The target was an ester cyclase from Chloroflexota.

Target sequence: MSTEDNKATVRRWIEEGGNQGNVAVFDELSAPNWVYHDPNFPDAHTLADYKRSITEARSAFPDFHTTIEDVIAEGDKVVMRSTWRGTNTGDFVTPMPLPATGKQVTVMTITIVRFAGGKAVEVWSVGDSLGLFQQLGLIPAPGQAS

Starting minibinder sequence: SDDDEDDKKLAEYVKIPLKFLDFYADSLSNPEELKEFENNLEKYLKEFVKRRGLKNFEKYFKEIEEGFKEVEKKFEEKQKAKQ

Predicted complex (target, then binder):
Amino acid sequence: MSTEDNKATVRRWIEEGGNQGNVAVFDELSAPNWVYHDPNFPDAHTLADYKRSITEARSAFPDFHTTIEDVIAEGDKVVMRSTWRGTNTGDFVTPMPLPATGKQVTVMTITIVRFAGGKAVEVWSVGDSLGLFQQLGLIPAPGQAS
Amino acid sequence: SDDDEDDKKLAEYVKIPLKFLDFYADSLSNPEELKEFENNLEKYLKEFVKRRGLKNFEKYFKEIEEGFKEVEKKFEEKQKAKQ
């Protein structure tokens, strides 16, 4: 598969799976042995785990939307810088039980996707989860009061 | 049984706020910020428990508060090590 095909798969992942909530598309786009790595979610590794996280994010932020800021592809990998936004009008359950705060958030994420046979096989991701919980008012922000 | 299954779920809800606090505590600069974070966690967990009708959870708040003290101890030790 070409790097352009791999980029197109990442765009479908973000738009259909993430922005539209069609989590079934992740099955279409992923190999059966798909694995996930995010240091902020060290216990989440399977596609089922990932689908639950998307569903929960959309429940906590019903207006959840991710914008792709940069996409770079080389070999069997796509690297993406993205920004997601939402208004916290639903309760969290994961990673922490948190009643809805009503606050708006903006969170940057870097993601690397490895492809094999035109399917996503392995994903490394890290987002600004500290910034997320500071914007929600759960974690005190350094220098906020100054 | 259902009672055993509920206890396992409740035990997980005790661990989640402690893991969350411990994970992010290093982002904090002083004991007042840590206490504010702890107060936020306890407040929101009590509200979450109340809204979800988790009646048996009240007995676990003491365990959470004891866990907060352990995180406070680690935080103080790390602050001394920076000196």

Every structure and effect described here came from computational prediction, and none was confirmed by experiment.

## Variant 1: F37A

Relative to the starting design, F37A weakened the predicted association with the target. F37, on the binder's second helix, had rested against the target's loop residues L138, I139 and P140, which alanine could hardly reach. The binder's Y24 also lost its hydrogen bond to target S129 and its contact with I139, and binder L41 left L138. The ring therefore seemed both to cover a nonpolar patch and to steady its neighbors.

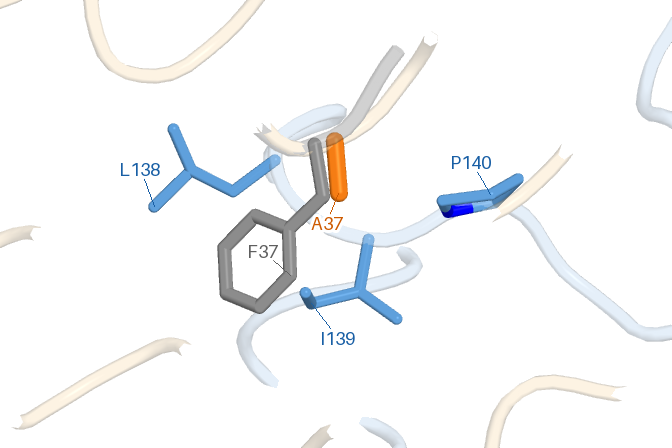
F37A beside target L138, I139 and P140, with the old side chain in gray, the new one in orange and target residues in blue. Each close-up shows one of several predicted models, with close polar atoms joined by dashes; the text goes by what most predictions agree on, which may be fewer bonds.

## Variant 2: F20Y

With F20Y, the prediction was that binding would be compromised. F20, on the binder's first helix, had lain among the target's M96, F133, L138 and I139. Tyrosine kept M96 and F133 and reached P95, but lost L138 and I139. A hydroxyl is costly to bury without a hydrogen-bond partner, and it probably fitted poorly among these nonpolar side chains.

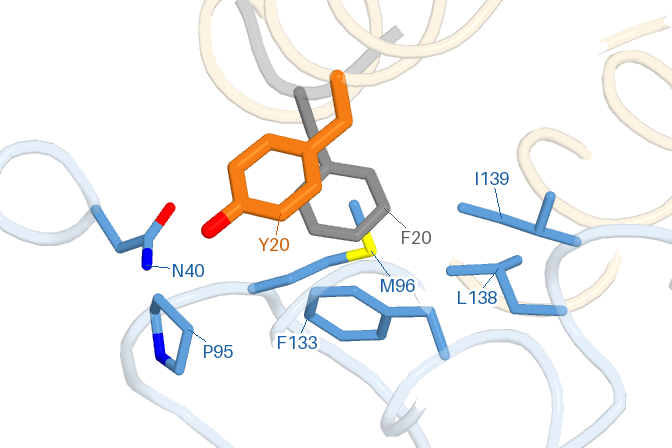
F20Y with target N40, P95, M96, F133, L138 and I139.

## Variant 3: R51D

The computed effect of R51D on binding was negative. R51, on the binder's second helix, had formed a salt bridge with the target's D91, whereas aspartate made no lasting contact with the target. The likely cost was exchanging a long, positive side chain for a short one carrying the same charge as its former partner.

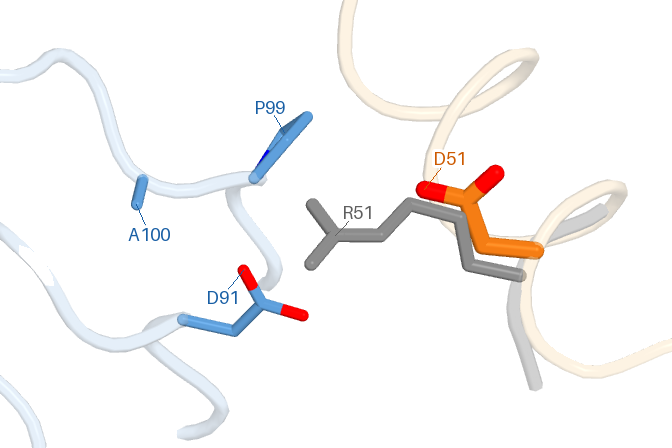
R51D with target D91, P99 and A100.

## Variant 4: L41I

The L41I variant was expected to bind more tightly than the starting design. Leucine, on the binder's second helix, had touched the target's M96 and L138, and isoleucine kept only M96. The gains appeared on the first helix: K19 formed a salt bridge with target D43, F20 reached target P95 and F23 met target N40, although I16 lost M96. Isoleucine branches closer to the backbone, and that shape may have let the helices settle differently against the target. L41I was carried forward.

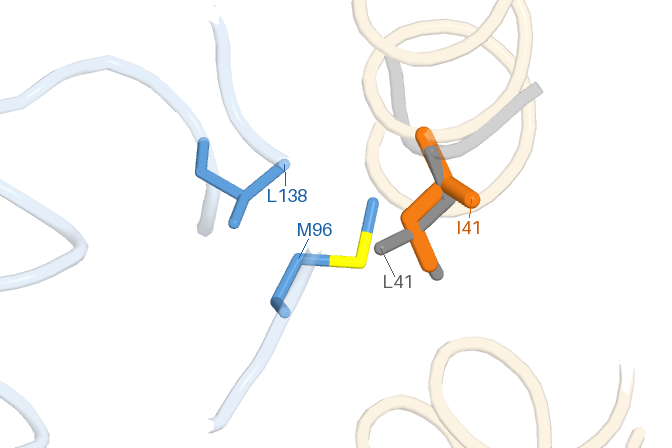
L41I with target M96 and L138.

## Variant 5: F37Y

With F37Y, the target was predicted to be held more weakly than by the best design so far. Tyrosine touched the same target residues as phenylalanine, L138, I139 and P140, but the binder's I16 and L45 both lost target P97. The added hydroxyl may have nudged the binder enough to loosen contacts elsewhere. Taken with the alanine result, this suggested that the site preferred an unmodified nonpolar ring.

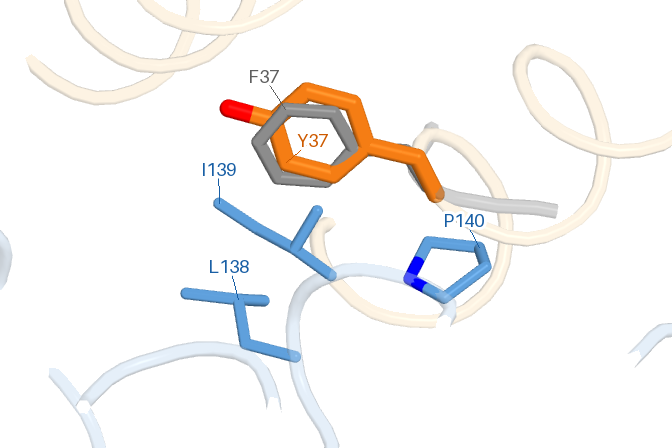
F37Y with target L138, I139 and P140.

## Variant 6: F20W

When F20W was introduced, modelled binding weakened sharply. Tryptophan kept the target's P95, M96 and F133, but exchanged L138 for target N40. The binder's F23 lost its own contact with that asparagine, and Y24 lost its hydrogen bond to target S129. Like tyrosine, the larger ring apparently could not sit as phenylalanine did, and it seemed to displace nearby side chains.

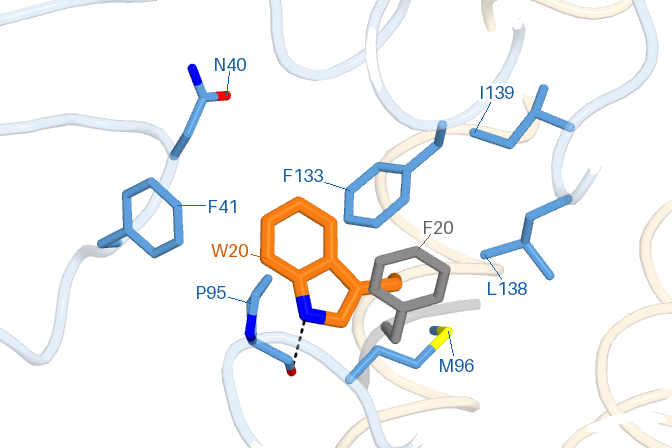
F20W with target N40, F41, P95, M96, F133, L138 and I139.

## Variant 7: E36I

Relative to the best design so far, E36I left the predicted association essentially unaltered. Glutamate, on the binder's second helix, had leaned against target P140. Isoleucine did likewise and also reached A145, near the end of the target chain. The charge thus seemed dispensable and the extra nonpolar contact of little value. The substitution was not kept.

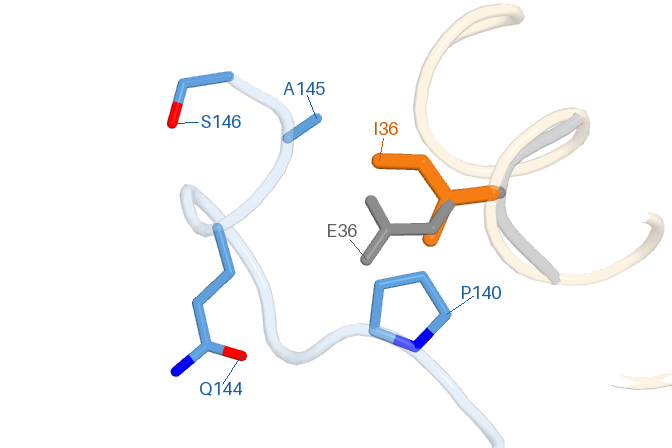
E36I with target P140, Q144, A145 and S146.

## Variant 8: S27E

If S27E were made, the prediction indicated, binding would be severely compromised. Serine, on the binder's first helix, had sat against L130 on a target helix, and so did glutamate. The unchanged contact did not account for so large an effect. One possibility was that a carboxylate pressed against leucine gave up surrounding water without gaining a polar partner.

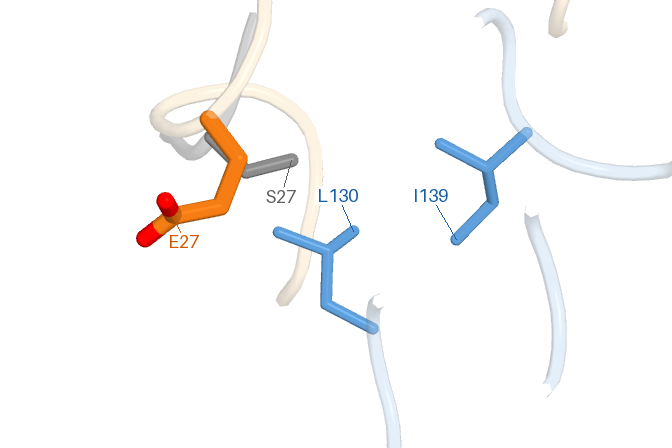
S27E with target L130 and I139.

## Variant 9: E36W

E36W had a strongly negative effect on predicted binding. Glutamate had touched target P140, but with tryptophan the binder could not be placed reliably, so its new contacts were unknown. Since isoleucine had been tolerated here, bulk was a likelier problem than loss of charge.

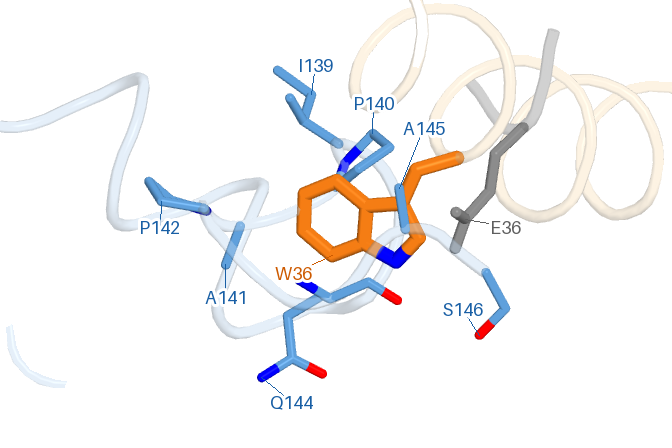
E36W laid onto the earlier design's pose, with target I139, P140, A141, P142, Q144, A145 and S146.

## Variant 10: I16K

One would have expected the I16K variant to bind more tightly than the best design so far. Isoleucine, on the binder's first helix, had touched target P97, while lysine lay against M96 instead. No new salt bridge appeared, so the contacts offered only a partial explanation. Lysine's flexible hydrocarbon stem may have suited the methionine while leaving its charged tip in water. I16K was carried forward alongside L41I.

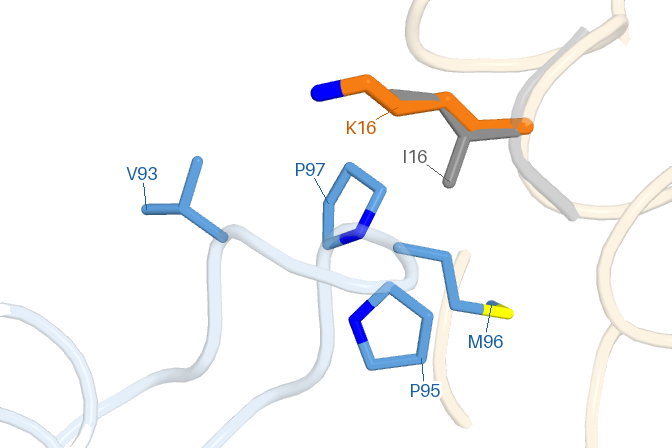
I16K with target V93, P95, M96 and P97.

## Variant 11: L28Q

With L28Q adopted, the target was predicted to be held far more weakly. L28, in a binder loop, had only grazed the target's I139 and P140, and the glutamine variant gave no trustworthy arrangement of the complex. Such faint contacts did not explain the loss. Leucine may have helped hold the binder's own helices in position, a task less suited to a polar amide.

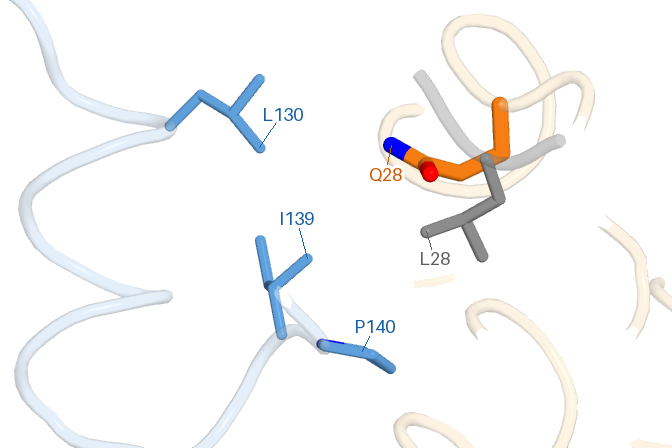
L28Q laid onto the earlier design's pose, with target L130, I139 and P140.

## Variant 12: I41K

Introducing I41K caused a large fall in predicted binding. The binder's isoleucine had rested on target M96, and with lysine the position of the binder became uncertain. Both leucine and isoleucine had been accommodated here, which suggested a sheltered, nonpolar site where a charge was hard to bury.

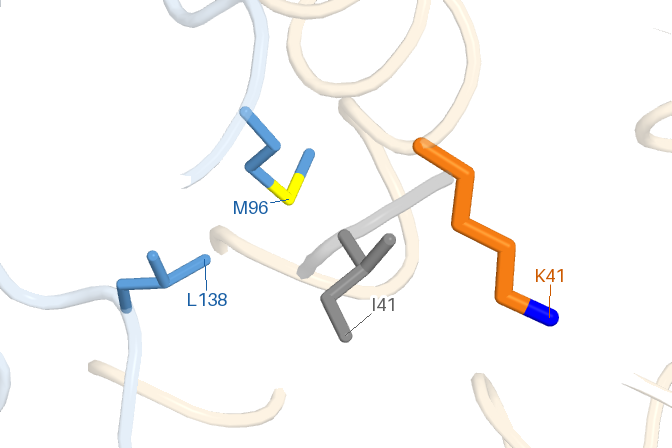
I41K laid onto the earlier design's pose, with target M96 and L138.

## Variant 13: L45Y

Compared with the best design so far, L45Y weakened the modelled association. Both side chains touched target P97 from the binder's second helix, but tyrosine brought losses along the first. Binder P17 left target M96, F23 left target N40, and K19 lost its salt bridge with target D43. The bulkier ring may have pushed that helix out of its preferred position.

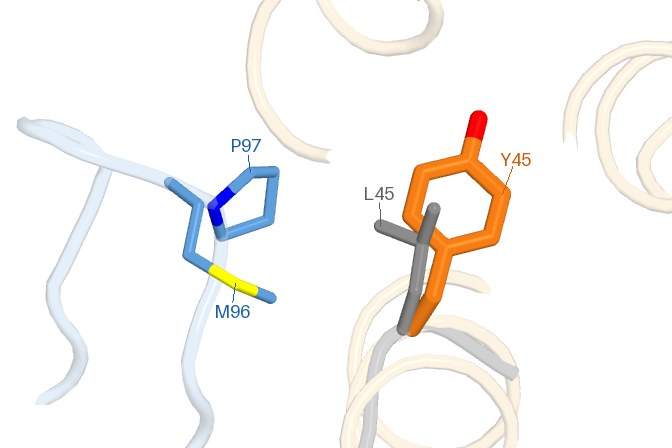
L45Y with target M96 and P97.

## Variant 14: Y24E

Binding was predicted to be badly compromised if Y24E were made. Tyrosine, on the binder's first helix, had hydrogen-bonded to target S129 and lain against S129, L130, F133 and I139. Glutamate retained only I139. The binder also shifted, separating its K19 from target D43 and its F23 from target N40. Tyrosine had evidently offered a broad nonpolar face and a well-placed hydroxyl, a combination glutamate could not supply.

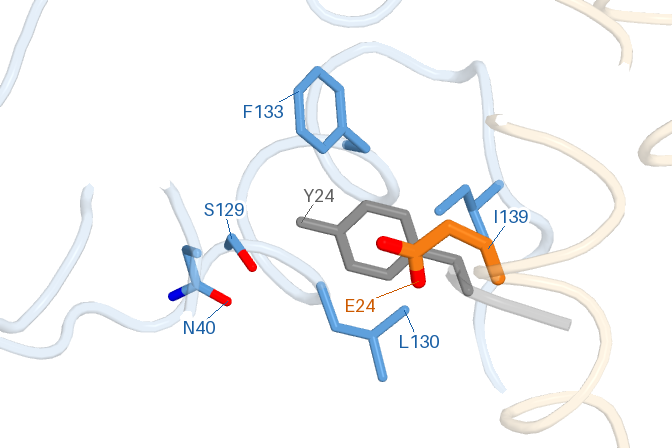
Y24E with target N40, S129, L130, F133 and I139.

## Variant 15: Y44A

The effect of Y44A on computed binding was positive. Tyrosine, on the binder's second helix, had touched the target's L98, P99 and L138, all of which alanine only brushed. In exchange, binder E33 made contact with target P140 and binder L45 reached M96. Removing the ring may have let the helix seat more comfortably, a reminder that a side chain touching the target is not necessarily helping. Y44A was carried forward with L41I and I16K.

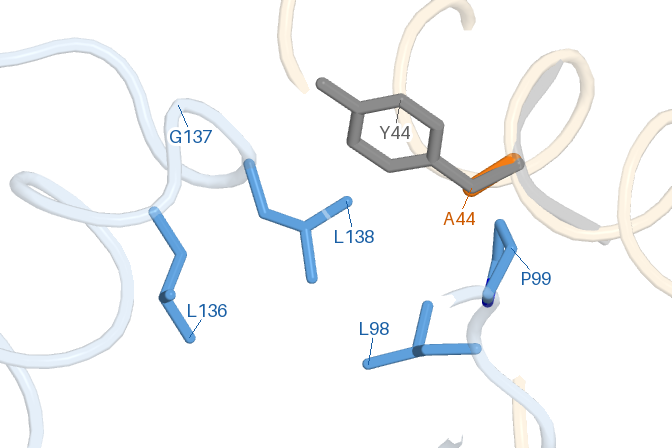
Y44A with target L98, P99, L136, G137 and L138.

## Variant 16: S27D

The S27D variant was expected to bind more weakly than the best design so far. Aspartate remained against target L130, as serine had. The binder's K16 gained hydrogen bonds to target T94 and the V93 backbone, plus contact with P95. However, binder E12 lost target P97, and binder N40 lost its hydrogen bond to the target's G137 backbone. Both acidic substitutions at position 27 had now fared poorly, consistent with a penalty for negative charge beside the leucine.

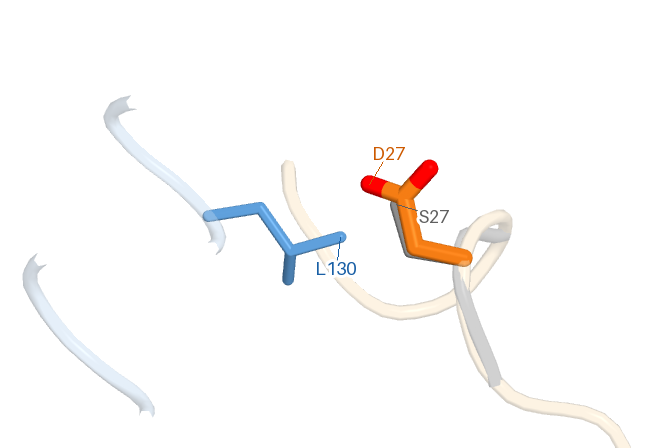
S27D with target L130.

## Variant 17: N40L

With N40L in the binder, the predicted hold on the target was much weaker. This asparagine, on the second helix, had hydrogen-bonded to the backbone of target G137 and L138 and had also rested against L138. The variant was modelled in a different pose altogether, with leucine against target K77 and V79. Leucine's side chain cannot form hydrogen bonds, so the substitution probably removed an anchor that fixed the binder's position.

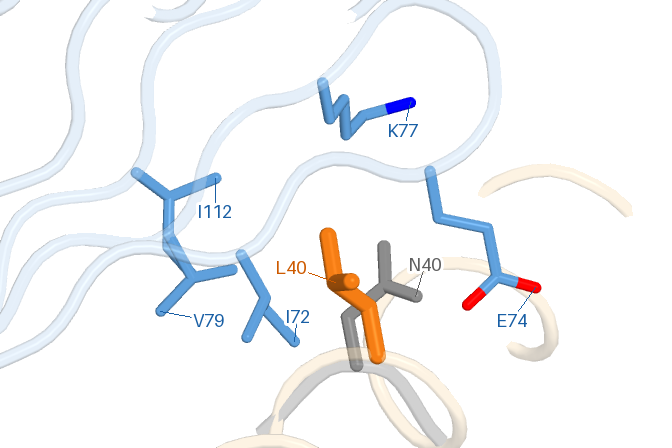
N40L with the old binder laid onto the new pose, showing target I72, E74, K77, V79 and I112.

## Variant 18: F20W

When F20W was introduced into the design now carrying I16K and Y44A as well as L41I, predicted binding weakened, though less steeply than before. This time tryptophan kept all of phenylalanine's target contacts, P95, M96, F133 and L138, and added L98. Yet binder Y24 again lost its hydrogen bond to target S129. The intervening substitutions may have made more room, but the ring still seemed to disturb its neighbor.

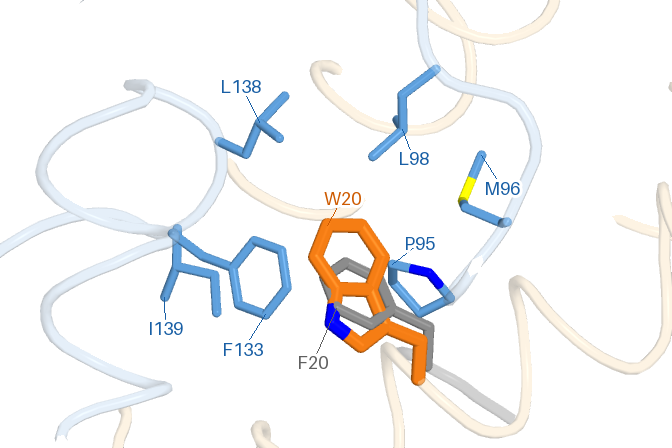
F20W with target P95, M96, L98, F133, L138 and I139.

## Variant 19: K16F

Relative to the best design so far, K16F weakened the predicted association. Lysine had lain against target M96, whereas phenylalanine touched V93, T94 and P97. The binder's Y13 and F48 gained target V93, and F20 gained I139, but E12 lost P97 and F48 lost D91 and L98. The ring appeared to rearrange the contacts along this target loop without improving the fit. Lysine had now outperformed both nonpolar side chains at this position.

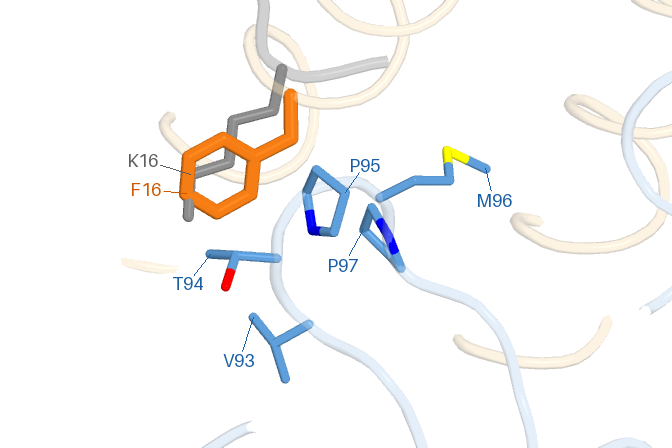
K16F with target V93, T94, P95, M96 and P97.

## The final design

The best design overall was variant 15, which combined L41I, I16K and Y44A. Its interface was modelled with confidence, and it was predicted to bind far better than the starting design.

Final sequence: SDDDEDDKKLAEYVKKPLKFLDFYADSLSNPEELKEFENNIEKALKEFVKRRGLKNFEKYFKEIEEGFKEVEKKFEEKQKAKQ

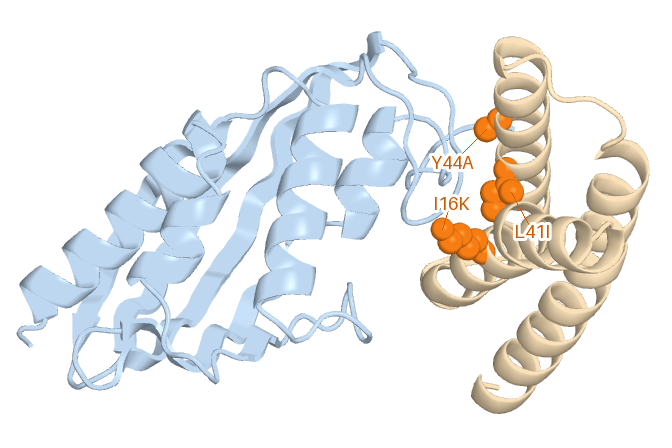
The whole final complex, with the target in pale blue, the binder in pale orange and the side chains that differ from the start as orange spheres.

## What this target wanted from a binder

The predictions favored a binder that covered the target's nonpolar loop residues P95 to P99 and L138 to P140, together with L130 and F133 on the adjoining helix. Binder F20, Y24 and F37 carried much of this interface. Phenylalanine was preferred to tyrosine or tryptophan at 20, and to alanine or tyrosine at 37. Aliphatic side chains suited the positions facing target M96 and P97, with isoleucine best at 41 and leucine better than tyrosine at 45. The binder's L28 also appeared worth keeping despite its faint contact.

Among polar interactions, the predictions favored binder Y24 bonding to target S129 and binder N40 bonding to the target's G137 and L138 backbone. Positive side chains near the target's acidic residues also seemed useful. In the final design, binder K19 paired with D43 and R52 with D91, while R51 lay against P99.

Elsewhere on the binder, the predictions favored flexible lysine at 16, small alanine at 44 and neutral serine at 27, while 36 accepted either glutamate or isoleucine. They argued against acidic residues at 24, 27 and 51, lysine at 41, glutamine at 28, leucine at 40, and added aromatic bulk at 16, 20, 36 or 45, even where a larger ring touched more of the target.